Side-chain swaps in a minibinder for an Lrp/AsnC family regulator

The starting design was a helical minibinder of 94 residues, modelled with its third helix lying across a helix and a neighbouring strand of the target. That target was an Lrp/AsnC family transcriptional regulator from Bacillales, annotated as a regulator for asnA, asnC and gidA.

Target sequence: MEYQIDELDRGIIRMLSKDGRLPFSEIANALDVTEKTIRLRYKNLVQNKIIEVVGVVNPIALGLKAGAIIQIKTEQRMMAKVKEELSTLKEVRYITMTSGDYPLLIQINVRSQEDIRDCVLNLDRIEGITAINTIIQLENYKNTFEYL

Starting binder sequence: DREKREYLKQMDELQKVMDKVKDAFDELRKKVDDPEKRKRIERAERQLEDMERQFNNARRRAKKTDDLKLIKAFYYLVDIEALQAMQLLRRARR

Here is the predicted structure of the unmutated complex.
């Protein structure tokens, strides 16, 4: 069942997207409603998985200084197994199915570009992978979760 | 810069690896009579062409910049493509 958000919910989302620590009283004042109303709406947004408030870590601070986007070609019958194996790899931050000759795309964060090489070697050993295209990320200009 | 020249020199060595892989595929193609194996070799050769394009592009970009961070990234991409070309040849020989 699709959960529907209204303009008040959008205001809450917009404010928390910029600062997840904002007190409900500040949100209530900005949106001209009661704090009780904000608290109830927030609870509903979280329960329906519309928002999640978490601490976001800078990967550079963890020593994860290199990244790559990797396109993966698989045998059609092996797709599900390959997706499952990729999901277990901690360096894999993102997995998606894409159009074209390479139906899987992953994004990895690792300590160094040498570790990208090692990751590619490990991927090549996964049964069902028939080709790998490696795209080293040189510079990241934008990475945001602000949709509104 | 000495560091840039060293990276470019290492990329020249990796070119020799890519050349050997290409030569090995040419020899493999000449010796294979089985139509099924020949089709597999031809598919591998098309994949090698894609790897070579990536390899050449990275080398060109490394030559055009003095930014050592970028040169290093392009070096590792060149290294990865050469390594994958060798693995592709190994699989094709089976």
């Amino acid at each position: 069942m699709e959960y529907q958000i209204d303009e008040l919910d959008r205001g809450i989302i917009r404010m928390l997207s910029k600062d997840g620590r904002l007190p409900f009283s500040e949100i209530a004042n900005a949106l001209d409603v009661t704090e009780k109303t904000i608290r109830l709406r927030y609870k509903n947004l979280v329960q329906n998985k519309i928002i999640e408030v978490v601490g976001v870590v800078n990967p550079i601070a963890l020593g994860l200084k290199a990244g790559a986007i990797i396109q993966i070609k698989t045998e059609q019958r092996m797709m599900a197994k390959v997706k499952e194996e990729l999901s277990t790899l901690k360096e894999v931050r993102y997995i998606t199915m894409t159009s074209g000759d390479y139906p899987l795309l992953i994004q990895i964060n690792v300590r160094s570009q040498e570790d990208i090489r090692d990751c590619v070697l490990n991927l090549d050993r996964i049964e069902g992978i028939t080709a790998i295209n490696t795209i080293i990320q040189l510079e990241n200009y934008k990475n945001t979760f602000e949709y509104l | 810069d000495r560091e840039k020249r060293e990276y470019l020199k290492q990329m020249d060595e990796l070119q020799k690896v890519m050349d050997k892989v290409k030569d090995a595929f040419d020899e493999l193609r000449k010796k294979v009579d089985d139509p099924e194996k020949r089709k597999r070799i031809e598919r591998a050769e098309r994949q090698l062409e894609d790897m070579e394009r990536q390899f050449n592009n990275a080398r060109r970009r490394a030559k055009k910049t003095d930014d050592l961070k970028l040169i290093k990234a392009f070096y590792y991409l060149v290294d990865i493509e050469a390594l994958q070309a060798m693995q592709l040849l190994r699989r094709a020989r089976r």

Along the binder's third helix, Leu70 and Phe74 rested on target Leu138, Tyr76 on Gln113 and Glu114, Ile80 on Ile116, Arg117 and Thr134, Leu83 on Arg117 and Leu121, Gln84 on Val120, and Gln87 on Asp124. Binder Lys69, Asp79 and Arg91 formed salt bridges with target Glu139, Arg117 and Asp124, respectively. From the second helix, Gln54 hydrogen bonded to target Asn133. All structures were computed, and each effect came from comparing predicted interfaces rather than from measurement. Every variant was built on and judged against the best design so far, termed the reference.

The predicted outcome of swapping Leu77 to Ser was a gain in binding. This third-helix leucine had only grazed target Thr134 and Ile136, and serine kept just a faint contact with Ile136. Farther along, binder Arg90 gained a salt bridge to target Asp124, but the local contacts did not explain the improvement. Ser77 was carried forward.

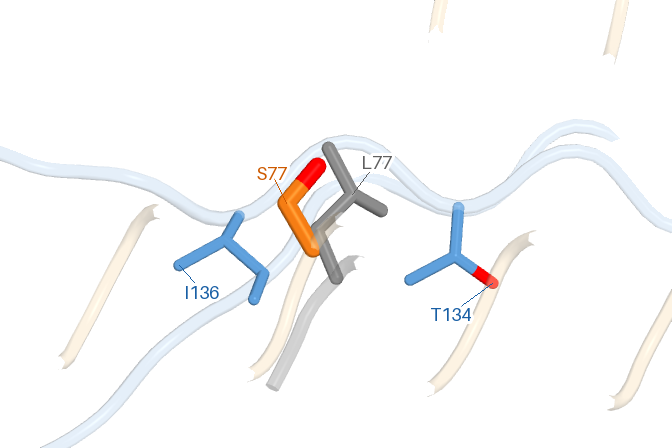
Leu77 to Ser beside target Thr134 and Ile136, with the old side chain in gray, the new one in orange and target residues in blue. Here and below, any dashes link polar atoms that lie close in one sampled model; the text goes by what most predictions agree on, which may be fewer bonds.

Ala73 to Phe was modelled next, and it appeared to impair binding. Alanine had brushed target Gln113, Ile136 and Leu138, whereas the ring lay against Ile136, Gln137 and Leu138. Binder Phe74 lost its own hold on Leu138, suggesting that the added bulk displaced a useful neighbour. Alanine was retained.

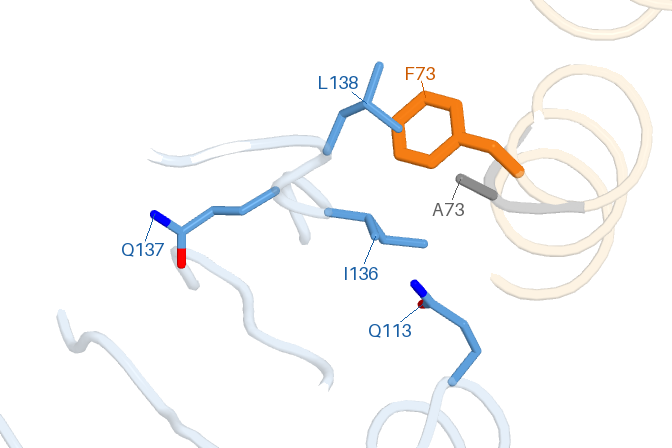
Ala73 to Phe, with target Gln113, Ile136, Gln137 and Leu138.

The Arg91 to Ala variant was predicted to lose affinity. Near the end of the third helix, arginine had paired with target Asp124 and leaned on Thr130, while alanine made no lasting contact. Binder Gln84 and Gln87 also lost contacts, so the long, positive side chain probably secured this end of the helix. The reference was unchanged.

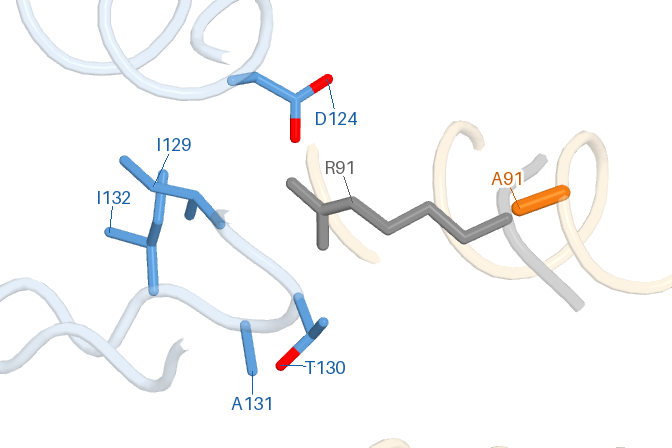
Arg91 to Ala, with target Asp124, Ile129 and Thr130.

Following the swap of Gln84 to Tyr, the binder was expected to bind more weakly. In the reference, glutamine touched target Val120 and Ile132 and hydrogen bonded to the Ile132 backbone and to both backbone and side chain of Thr134. Tyrosine kept the Ile132 interactions and reached target Asp124, but gave up Val120 and the bonds to Thr134, a likely source of the loss. It was not adopted.

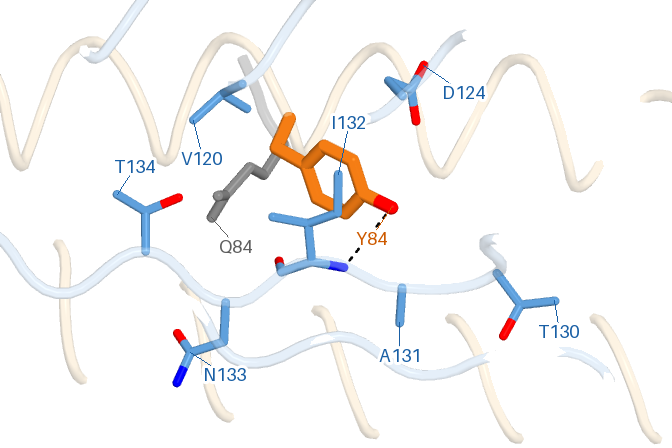
Gln84 to Tyr, with target Val120, Asp124, Ile132 and Thr134.

The computed outcome of Lys72 to Met was no real change in binding. Both side chains merely skimmed target Gln113 from the third helix, so the lysine's charge seemed to contribute little. The reference kept Lys72.

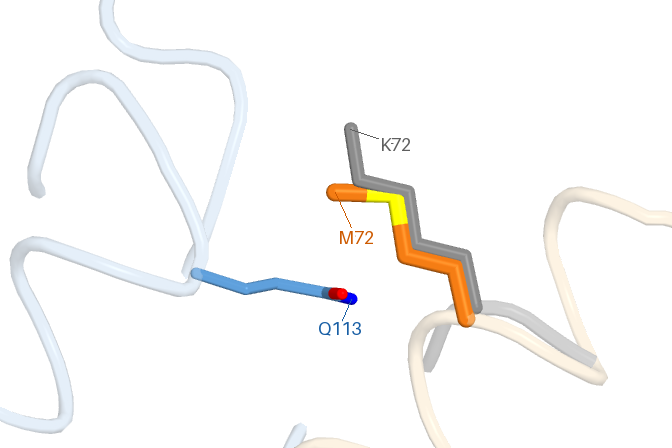
Lys72 to Met, with target Gln113.

When Lys72 to Asn was modelled, it appeared to leave binding essentially unaffected. The shorter, polar residue had the same marginal contact with target Gln113, consistent with a tolerant position at the rim of the interface. Lysine again stayed.

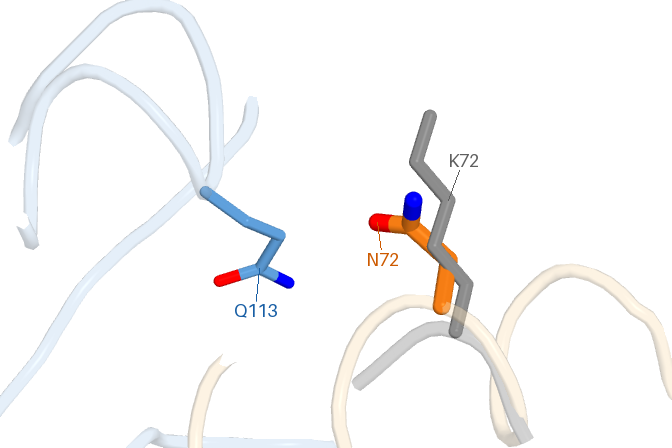
Lys72 to Asn, with target Gln113.

The Gln84 to Glu variant was predicted to gain a great deal of affinity, and it became the reference. Glutamate lost the bond to the target Ile132 backbone but preserved those to Thr134, and its packing spread from Val120 and Ile132 to include Asn133 and Thr134. Binder Gln54 also gained a bond to the Thr134 backbone. A carboxylate is similar in size to an amide but accepts hydrogen bonds more strongly, which may have suited the donors on this strand.

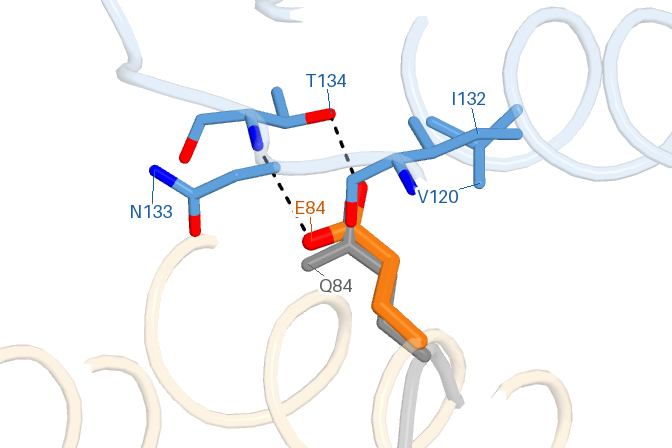
Gln84 to Glu, with target Val120, Ile132, Asn133 and Thr134.

After Gln87 was swapped to Asn, the binder was predicted to bind more weakly. Either amide rested on target Asp124, although binder Glu84 no longer lay against target Thr134. The shorter side chain may have altered how the helix was seated, but the contacts gave no firm explanation. Gln87 was retained.

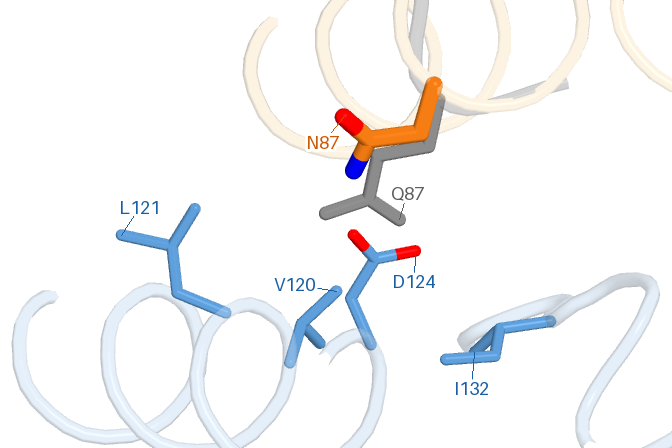
Gln87 to Asn, with target Val120, Leu121, Asp124 and Ile132.

The outcome of combining Ala73 to Trp with Leu83 to Met was a large predicted loss of binding. Tryptophan pressed on target Leu138, which alanine had scarcely reached, while methionine met target Arg117, Val120 and Leu121 just as leucine had. A penalty for bulk at binder position 73 would agree with the phenylalanine variant, but the two swaps could not be separated. Neither was kept.

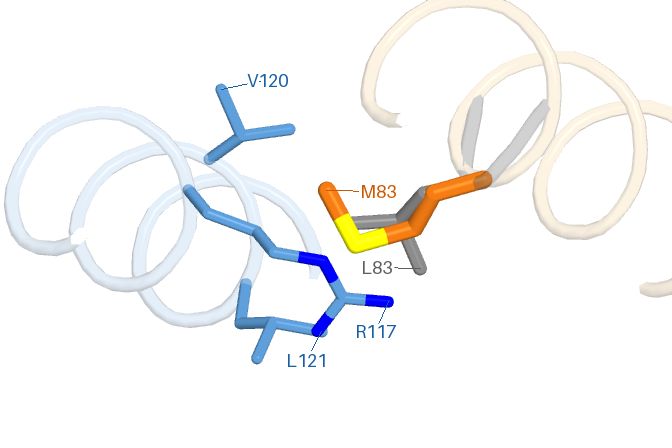
Leu83 to Met, with target Arg117, Val120 and Leu121.

Asp79 to Gly, as modelled, appeared to impair binding severely. The salt bridge to target Arg117 disappeared, and binder Leu83 lost contact with the same arginine. Aspartate may have held Arg117 in place for that packing, and glycine also tends to destabilize helices. The reference kept Asp79.

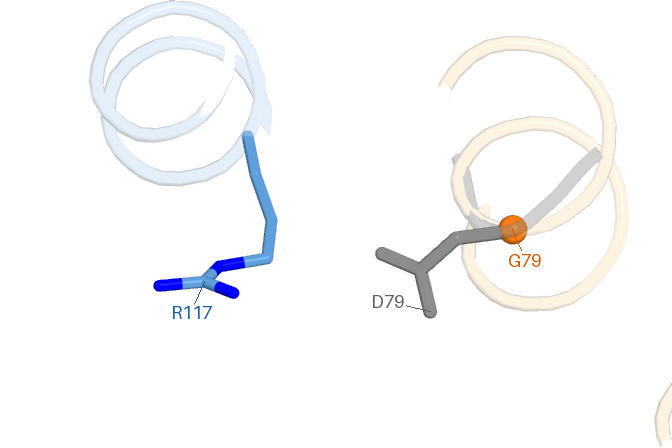
Asp79 to Gly, with target Arg117.

The Glu84 to Met variant was computed to lose much affinity and was set aside. Methionine lay on target Val120 and Asp124, abandoning the strand and the hydrogen bonds to Thr134. Binder Gln54, Arg90 and Arg91 lost polar links to target Asn133, Asp124 and Ile129, respectively. Nonpolar packing apparently could not replace a hydrogen-bonding anchor here.

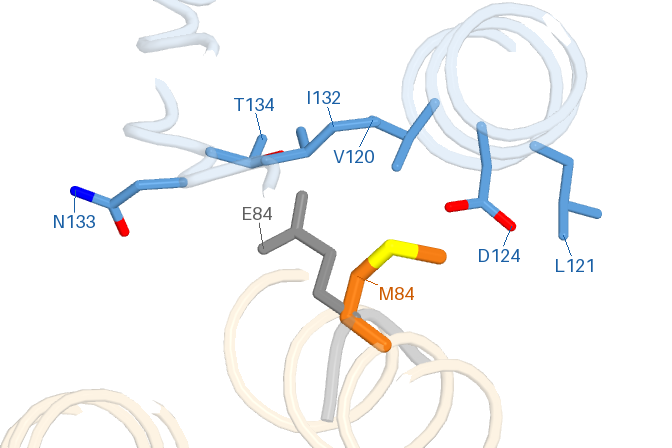
Glu84 to Met, with target Val120, Asp124, Ile132, Asn133 and Thr134.

Following Glu81 to Ser together with Gln87 to Asn, modelled binding was weaker. Serine lost the glutamate's glancing contacts with target Asn133 and Thr134, and residue 87 remained on target Asp124. Asn87 had already been unfavorable alone, so it could account for the result, and serine evidently did not rescue it. The reference stood.

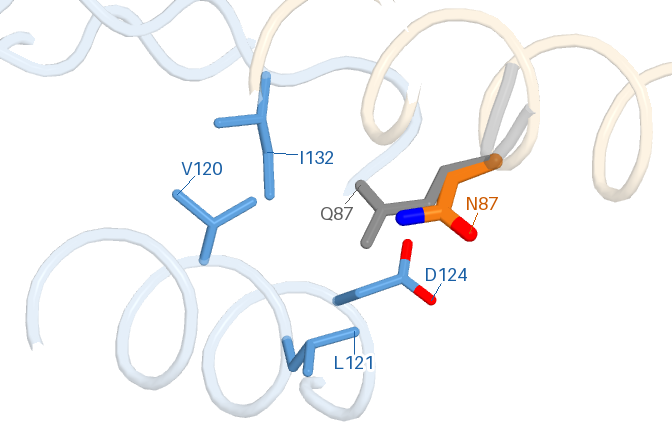
Gln87 to Asn, shown near target Val120, Leu121, Asp124 and Ile132.

The predicted outcome of Gln54 to Asn with Ile80 to Val was a loss of binding. Each swap removed one carbon. Asn54 no longer hydrogen bonded to target Asn133 or the Thr134 backbone, and Val80 kept target Arg117 and Thr134 but fell short of Ile116. Reduced reach at either position could have been responsible, and both swaps were dropped.

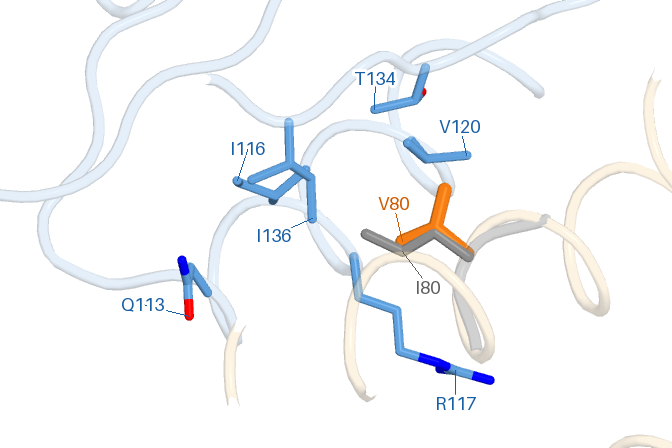
Ile80 to Val, with target Ile116, Arg117 and Thr134.

Gln47 to Asp and Met51 to Leu were modelled together on the second helix, and they appeared to enhance binding. Glutamine had simply rested on target Lys73, whereas aspartate added a salt bridge to it and touched Ala131. Leu51 settled on target Asn133, which methionine had only brushed. Binder Asp50 gained a hydrogen bond to target Tyr102 and binder Leu88 reached Ala131, although Glu84 lost its packing on target Thr134. Charge pairing and closer fit were both plausible causes, but neither swap was tested alone. The pair entered the reference.

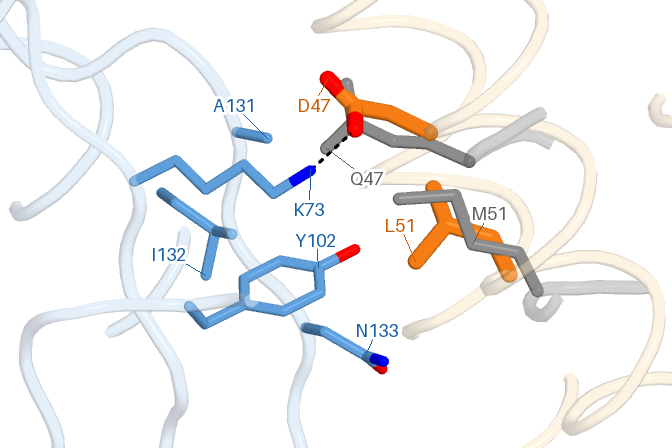
Gln47 to Asp and Met51 to Leu, with target Lys73, Tyr102, Ala131 and Asn133.

The variant carrying Asp50 to Leu and Ser77 to Gln was expected to keep roughly the affinity of the reference. Leu50 traded the hydrogen bond to target Tyr102 for packing on Tyr102 and Asn133. Gln77 lay against target Ile136 and bonded to the backbone there and at Thr134. Binder Asp47 picked up a bond to Tyr102, while Gln54 lost its bond to the Thr134 backbone. Gains and losses may have cancelled, and the reference was unchanged.

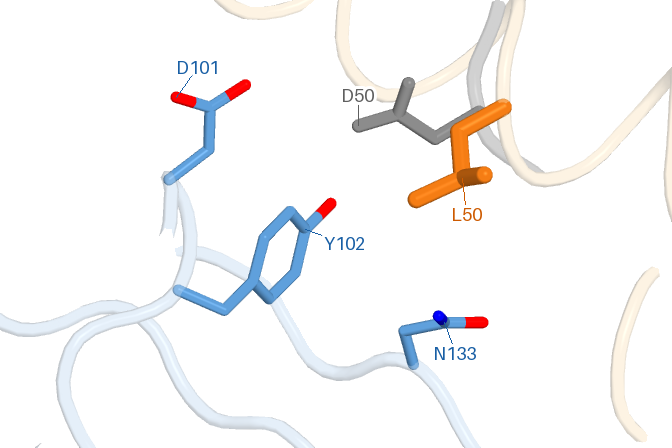
Asp50 to Leu, with target Asp101, Tyr102 and Asn133.

Following Asp47 to Leu and Glu84 to Leu, the binder was predicted to bind far more weakly. The leucines kept some packing, on target Ala131 and on Val120 and Ile132 respectively, but the salt bridge to Lys73 and the hydrogen bonds to Thr134 were gone. Binder Leu51, Gln54 and Leu83 also lost contacts. This echoed the methionine variant at position 84, though the share due to each swap was unknown. Neither was adopted.

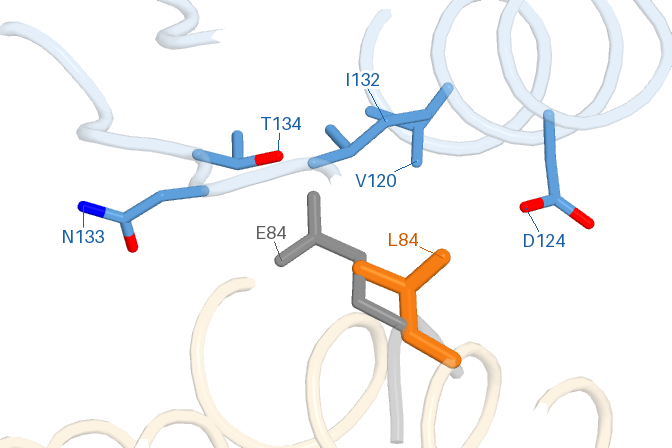
Glu84 to Leu, with target Val120, Ile132, Asn133 and Thr134.

The computed outcome of Gln87 to Phe was no appreciable change in binding. The ring stayed on target Asp124 and also reached Leu121, while contact with target Val120 passed from binder Leu83 to Ile80. Taken with the asparagine result, this suggested that size mattered more than polarity at position 87. Glutamine remained.

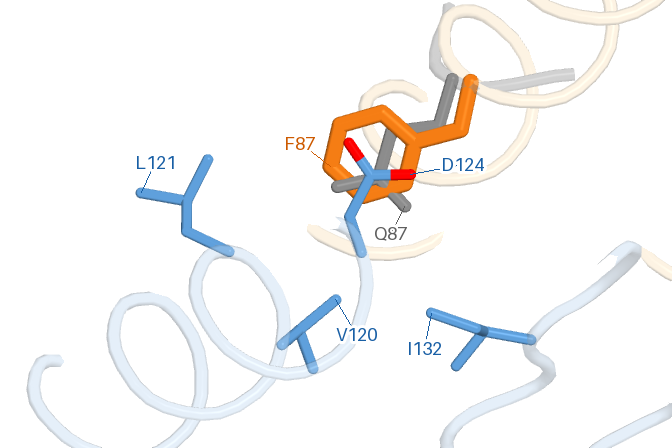
Gln87 to Phe, with target Val120, Leu121, Asp124 and Ile132.

The best design overall carried Gln47 to Asp, Met51 to Leu, Leu77 to Ser and Gln84 to Glu. Its interface was modelled with confidence, and its predicted binding was far better than that of the starting design.

Final binder sequence: DREKREYLKQMDELQKVMDKVKDAFDELRKKVDDPEKRKRIERAERDLEDLERQFNNARRRAKKTDDLKLIKAFYYSVDIEALEAMQLLRRARR

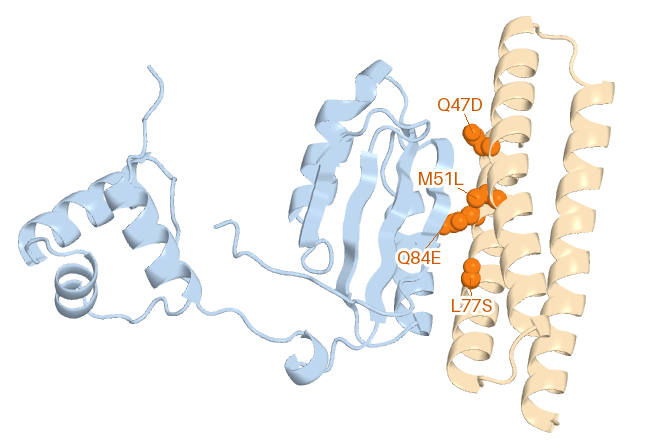
The final complex, with the target in pale blue, the binder in pale orange and the side chains that differ from the start as orange spheres.

The predictions favored a binder that combined hydrogen bonds to the target strand around Thr134 with complementary charges nearby. Glutamate was clearly the best residue tried at binder position 84, supported by an acid at 79 facing target Arg117 and an arginine at 91 facing target Asp124. On the second helix, Asp47 and Leu51 were favored as a pair, opposite target Lys73 and Asn133. Binder Ile80 and Leu83 supplied nonpolar packing on the target helix, Leu70 and Phe74 covered target Leu138, and Gln54 offered an amide long enough to reach the strand. Serine was preferred to leucine at binder position 77, position 72 was tolerant, and position 87 accepted glutamine or phenylalanine. The predictions disfavored aromatic or nonpolar residues at 84, bulky rings at 73, removal of the charged side chains at 79 or 91, and shortening of residue 87 or of residues 54 and 80 together.